# Fitting a helical minibinder to a Pseudomonas DUF6124 protein

A lone phenylalanine sits on a strand at the binding site of our target, a DUF6124 family protein from Pseudomonas. Nearby run helices rich in leucine and alanine. The binder is a 79-residue miniprotein that lays two helices against this surface.

Target sequence: MIKIVPDPPASTSTLAVTLEKPFGTVDSNGLPMFTVRAGIPADDALAHATLLIECAEATAWDVVDNLHLNDKSLVLGLIQQLESAQALIAAVMDQPSPR

Starting binder: YMRRDEREEILERLEDAVNKLEENVERILSELAKGNGDIKIKIITIEISAEAAAFIVINVAQALLEEEEEEEEEEEEEG

The predicted pose of the binder on its target:
Amino acid sequence: MIKIVPDPPASTSTLAVTLEKPFGTVDSNGLPMFTVRAGIPADDALAHATLLIECAEATAWDVVDNLHLNDKSLVLGLIQQLESAQALIAAVMDQPSPR
Amino acid sequence: YMRRDEREEILERLEDAVNKLEENVERILSELAKGNGDIKIKIITIEISAEAAAFIVINVAQALLEEEEEEEEEEEEEG
């Protein structure tokens, strides 16, 4: 009788890569103007998404600095939404914490 | 590892967050005083960047879900 011990957690990289997915405003041919290329490693794609959110938040803070007090709260709400999206991205990236 | 039901929940929360962001951007643009063209452009840029990020994350999460479905289909075909 052979007793098989469960494998240790796989350290092999997943084959998770992006799928081709068009998005954005359609052109005159009815095709969205942008796409996520297929085959981008998931970690690279998620890192870029994080960068986009960080840049959006920096821009939002610049907008707040140029608004009158009465309008600032509108954009502060966007900043909170961006921070929430960043937390969701981090949840998808849930990786062992040896970094 | 993220479980399948956790990924589906995150996808729903991301889609909801995008819808709320779009609504807030429309409200902000309608409420800003005239003469704030540079600010309005920055607000639109924020929306575009956040939507692109959300589409990227949704794409990755869906790719992971489809990989799991392919494994289930192979078992059904052989069963």

Every structure and binding effect here is computed, so however plausible, none is a measurement. Each step mutates the template, meaning the best binder so far.

## 1. Lys42 to Tyr

Does binding survive this mutation intact?

Result: No, it is predicted to weaken. Lys42, on the binder's second helix, lies against the target's Thr59 and Val63 and forms a salt bridge with Asp62. Tyrosine cannot supply that charge, a likely cost, though the variant's pose is too uncertain to say more.

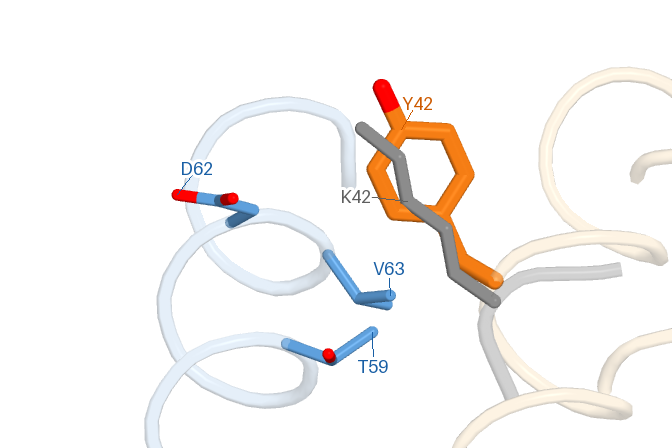
Lys42 to Tyr near the target's Thr59, Asp62 and Val63, with the old side chain in gray, the new one in orange and target residues in blue. Dashes in these pictures mark polar contacts in a single prediction; the description keeps to bonds found in a majority of the models.

## 2. Val57 to Arg

We need a binder at least as good as the template. Does this variant clear that bar?

Result: No, it is predicted to fall far short. Val57, on the second helix, nestles among the target's Leu46, Ile89 and Val92. The variant has no reliable pose, but a long, charged side chain probably fits badly in such greasy surroundings.

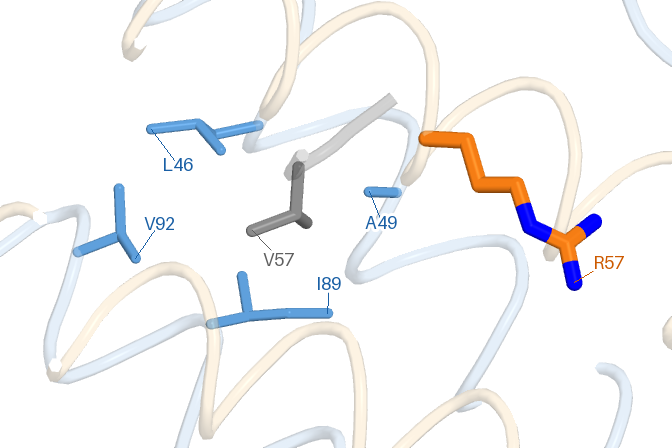
Val57 to Arg, laid onto the template's pose, with the target's Leu46, Ala49, Ile89 and Val92.

## 3. Lys20 to Val

What does this mutation do to the interaction?

Result: Nothing notable; the modelled interaction holds. Lysine and valine alike only graze the target's Gln81 from the first helix, so little seems to be at stake. The template keeps Lys20.

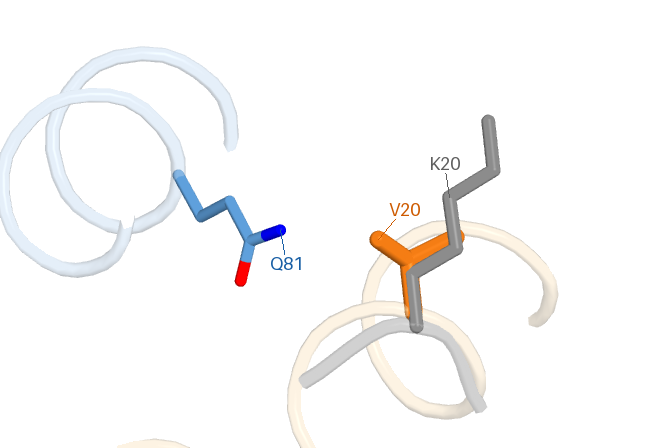
Lys20 to Val beside the target's Gln81.

## 4. Leu32 to Asn, Ile46 to Pro and Ala63 to Ile

How does this variant compare with the template?

Result: It is predicted to bind far worse. In the template, Leu32 reaches from a loop to the target's Asp71, and Ala63 meets the target's Leu19. Ile46 covers the target's Ala56, Thr59, Ala60 and Leu82. A helix-breaking proline there is the obvious suspect, but with three mutations and no dependable pose, the blame stays open.

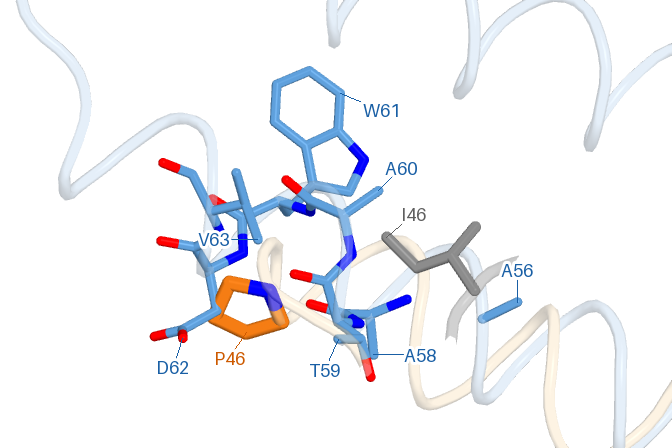
Ile46 to Pro, laid onto the template's pose, with target residues including Ala56, Thr59, Ala60 and Val63.

## 5. Ala17 to Ile

Does this mutation strengthen binding?

Result: Yes, predicted binding strengthens. Ala17, on the first helix, makes no lasting contact, whereas isoleucine reaches the target's Ser84 and Ala85. Those small residues appear to leave room for a larger hydrophobic partner. The binder's Glu67 also gains a hydrogen bond to the backbone of the target's Ala16. This variant becomes the template.

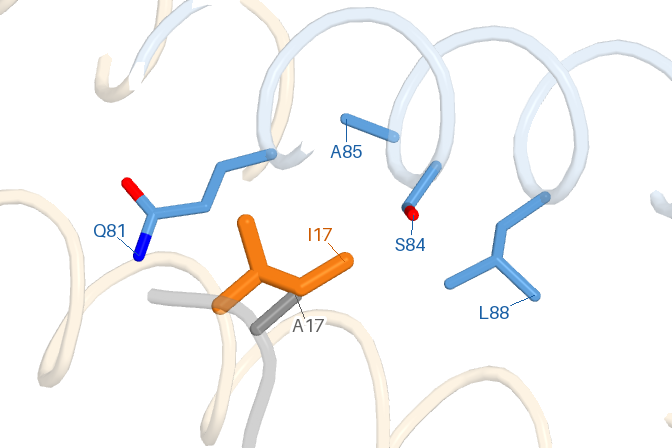
Ala17 to Ile facing the target's Gln81, Ser84, Ala85 and Leu88.

## 6. Ile10 to Ala

Does binding come through this mutation intact?

Result: Yes, it is predicted to stay about the same. Ile10, on the first helix, rests on the target's Leu88 and Val92, which alanine only brushes. The binder's Ile17 now reaches Leu88, perhaps compensating. The template keeps Ile10.

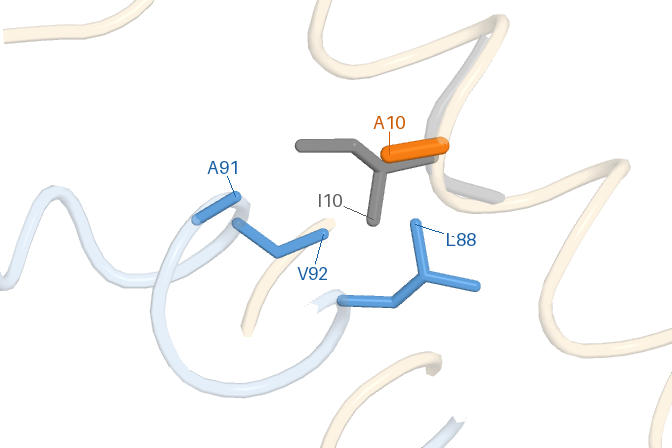
Ile10 to Ala near the target's Leu88, Ala91 and Val92.

## 7. Glu67 to Gln

Is this variant at least as good as the template?

Result: Yes, the prediction puts them level. Glu67, on the second helix, hydrogen-bonds to the backbone of the target's Ala16, while glutamine makes only glancing contact. That bond therefore looks dispensable. The template is unchanged.

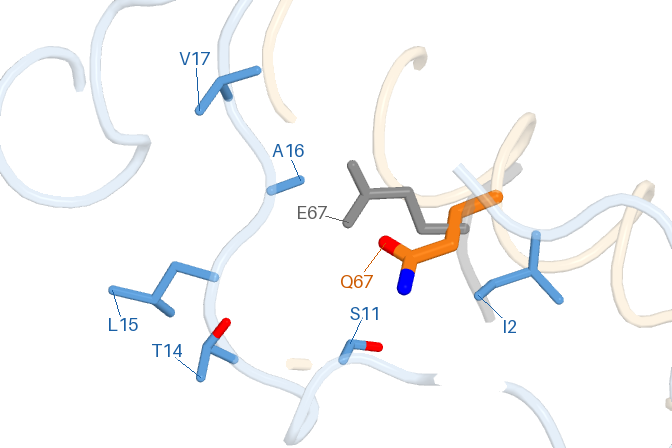
Glu67 to Gln beside the target loop carrying Thr14, Leu15, Ala16 and Val17.

## 8. Leu21 to Ile

What happens to the interaction after this mutation?

Result: Little; it holds in the model. Both side chains reach from the first helix to the target's Leu78 and Gln81, so either hydrophobic shape seems to serve. Leu21 stays.

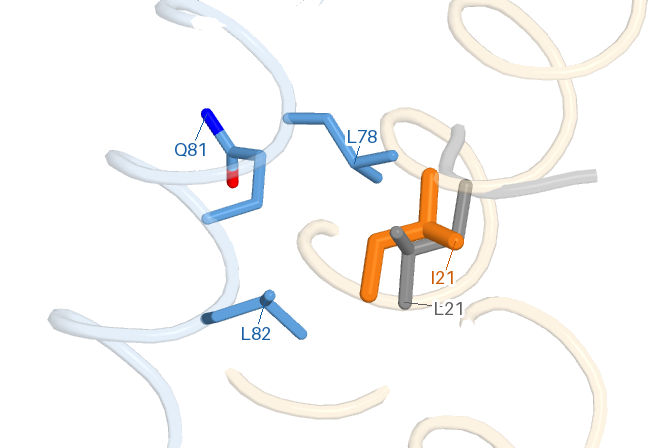
Leu21 to Ile against the target's Leu78, Gln81 and Leu82.

## 9. Val57 to Ala

Following this mutation, how does the binder compare with the template?

Result: It is predicted to bind better. Alanine only skims the target's Leu46, Ile89 and Val92, where valine sat snugly. Elsewhere, the binder's Val60 gains the target's Val92, Ile17 gains Leu88 and Asn24 adds contact with Gln81, while Leu21 and Val25 lose the target's Leu78.

Given the arginine result too, this spot may be cramped, with a smaller residue letting the helices settle differently. Ala57 joins the template.

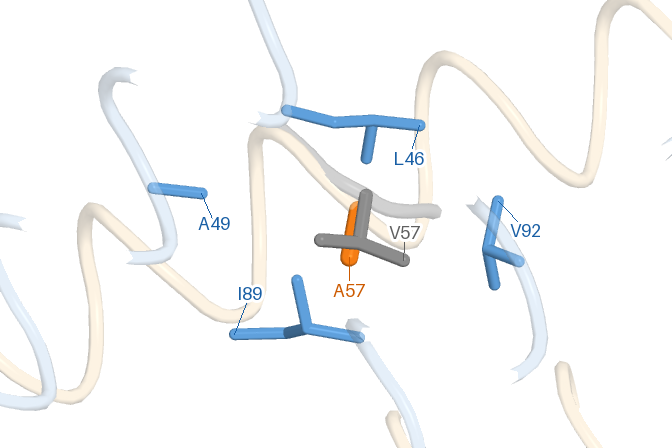
Val57 to Ala among the target's Leu46, Ala49, Ile89 and Val92.

## 10. Asn59 to Val

Does this mutation tighten binding?

Result: No, predicted binding gets weaker. Asn59, on the second helix, touches the target's Thr18, Leu19, Lys21 and Val36 and hydrogen-bonds to the Leu19 backbone. Valine loses that bond and the Val36 contact. The target's backbone here seems to favor a polar partner, so Asn59 stays.

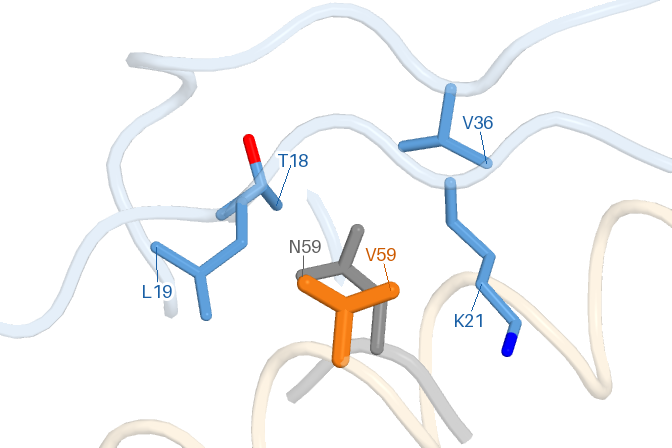
Asn59 to Val with the target's Thr18, Leu19, Lys21 and Val36.

## 11. Glu31 to Ser, Ala53 to Asn and Gln62 to Met

Does binding survive these mutations intact?

Result: No, it is predicted to weaken sharply. Ser31 trades contact with the target's Leu74 for a hydrogen bond to Asp71. Met62 still touches the target's Lys21 but loses glutamine's hydrogen bond. Asn53 puts a polar amide where alanine met the target's nonpolar Ala49, Leu52 and Ile53. The last two changes both look costly, but neither is tested alone.

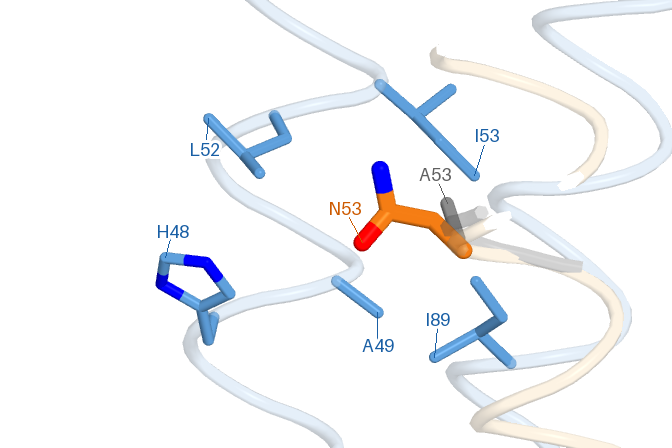
Ala53 to Asn near the target's His48, Ala49, Leu52, Ile53 and Ile89.

## 12. Arg7 to Glu

Does this variant clear the bar set by the template?

Result: No, it falls far short in the prediction. Arg7, early in the first helix, hydrogen-bonds to the target's Gln95, which the shorter, oppositely charged glutamate hardly reaches. The pose shifts, and the binder's Ile10, Asn24 and Asn59 all lose contacts. Arginine may therefore anchor this end of the binder.

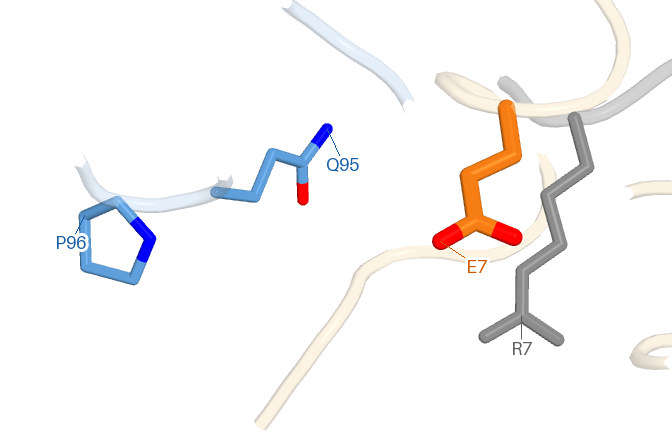
Arg7 to Glu near the target's Gln95 and Pro96.

## 13. Glu47 to Ala, Ala57 to Thr and Glu67 to Gln

What do these mutations do to the interaction?

Result: They loosen it greatly in the model. Position 47 has no regular target contact either way. Gln67, neutral in step 7, now hydrogen-bonds to the backbone of the target's Thr14 and Ala16. Thr57 restores valine-like bulk, plus a hydroxyl, against the target's Leu46, Ile89 and Val92. Crowding there would fit the earlier steps, though this combination cannot prove it.

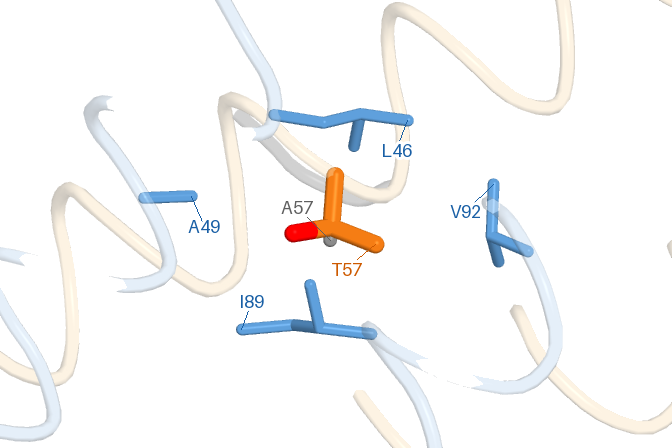
Ala57 to Thr among the target's Leu46, Ala49, Ile89 and Val92.

## 14. Asn24 to Thr, Lys40 to Arg and Gln62 to Glu

How does this variant measure up to the template?

Result: It is predicted to bind comparably. Thr24, on the first helix, keeps asparagine's hydrogen bond to the target's Gln81 and adds contact with Leu78. Glu62 turns a hydrogen bond with the target's Lys21 into a salt bridge, and position 40 stays clear of the target. The new contacts bring no net gain, and none of these mutations is kept.

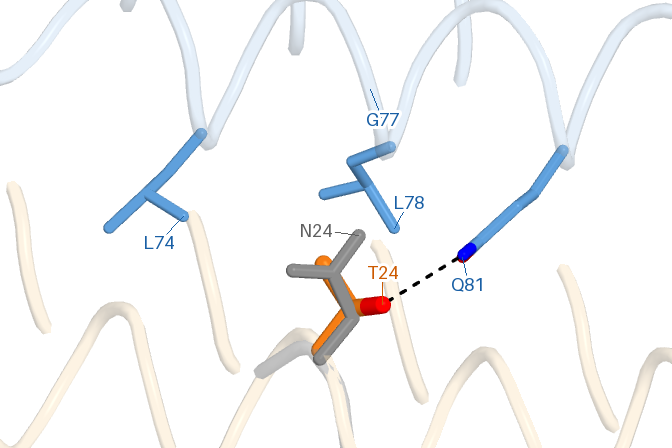
Asn24 to Thr with the target's Leu74, Gly77, Leu78 and Gln81.

## 15. Ile17 to Val, Ser49 to Glu and Asn59 to Phe

Do these mutations strengthen binding?

Result: No, predicted binding gets much weaker. Val17 gives up the target's Leu88 and touches Gln81 instead. Glu49 reaches the target's Leu52 and Ala56, which serine only grazed, and hydrogen-bonds to the Ala56 backbone. Phe59 loses asparagine's hydrogen bond and keeps just a faint contact with the target's Leu19. That echoes step 10, although any of the three may contribute.

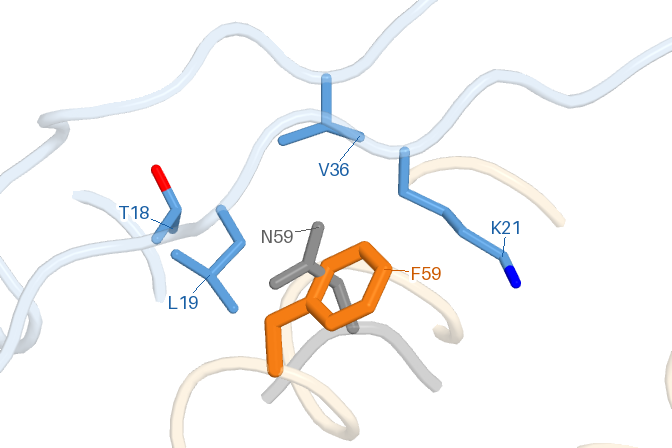
Asn59 to Phe with the target's Thr18, Leu19, Lys21 and Val36.

## 16. Tyr1 to Ser, Asn24 to Thr and Phe55 to Tyr

Does binding come through these mutations intact?

Result: Yes, and it is predicted to improve. Position 1 makes no sustained contact before or after. Thr24 lies against the target's Leu78 and Gln81, keeping the hydrogen bond. Tyr55, like the phenylalanine it replaces, rests on the target's Phe23. Thr24 also appeared in the neutral step 14, and the contacts do not reveal which mutation helps. All three are kept.

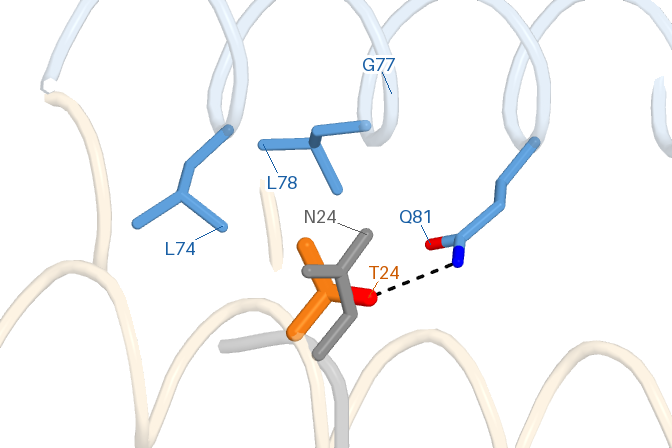
Asn24 to Thr beside the target's Leu74, Gly77, Leu78 and Gln81.

## What this target wants

The best design comes from step 16 and carries Ser1, Ile17, Thr24, Tyr55 and Ala57. It is predicted to bind far better than the start, with a confidently modelled interface.

Final binder: SMRRDEREEILERLEDIVNKLEETVERILSELAKGNGDIKIKIITIEISAEAAAYIAINVAQALLEEEEEEEEEEEEEG

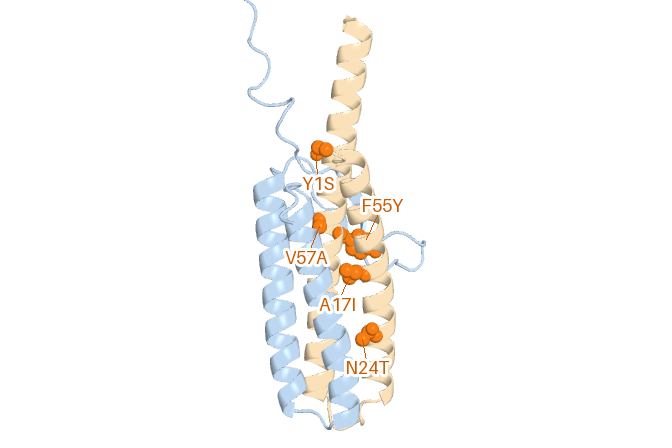
The final complex, with the target in pale blue, the binder in pale orange and side chains that differ from the start as orange spheres.

On the binder's first helix, the predictions favor isoleucine at 17, over the target's Ser84, Ala85 and Leu88. They also favor arginine at 7, which in the final model hydrogen-bonds to the backbone of the target's Val92. Threonine or asparagine at 24 can bond to the target's Gln81.

On the second helix, they favor alanine at 57 beside the target's Ile89, asparagine at 59 for the target's Leu19 backbone, and lysine at 42 for the target's Asp62. The best model also keeps Ile46 and Ala53 on largely nonpolar patches and an aromatic ring at 55 against the target's Phe23, though no step isolates these. Binder positions 10, 20, 21 and 67 tolerate the swaps tried.

The predictions argue against bulk or charge at 57, a hydrophobic residue at 59, glutamate at 7 and tyrosine at 42. Proline within the second helix and a polar residue at 53 are also suspect, on weaker evidence.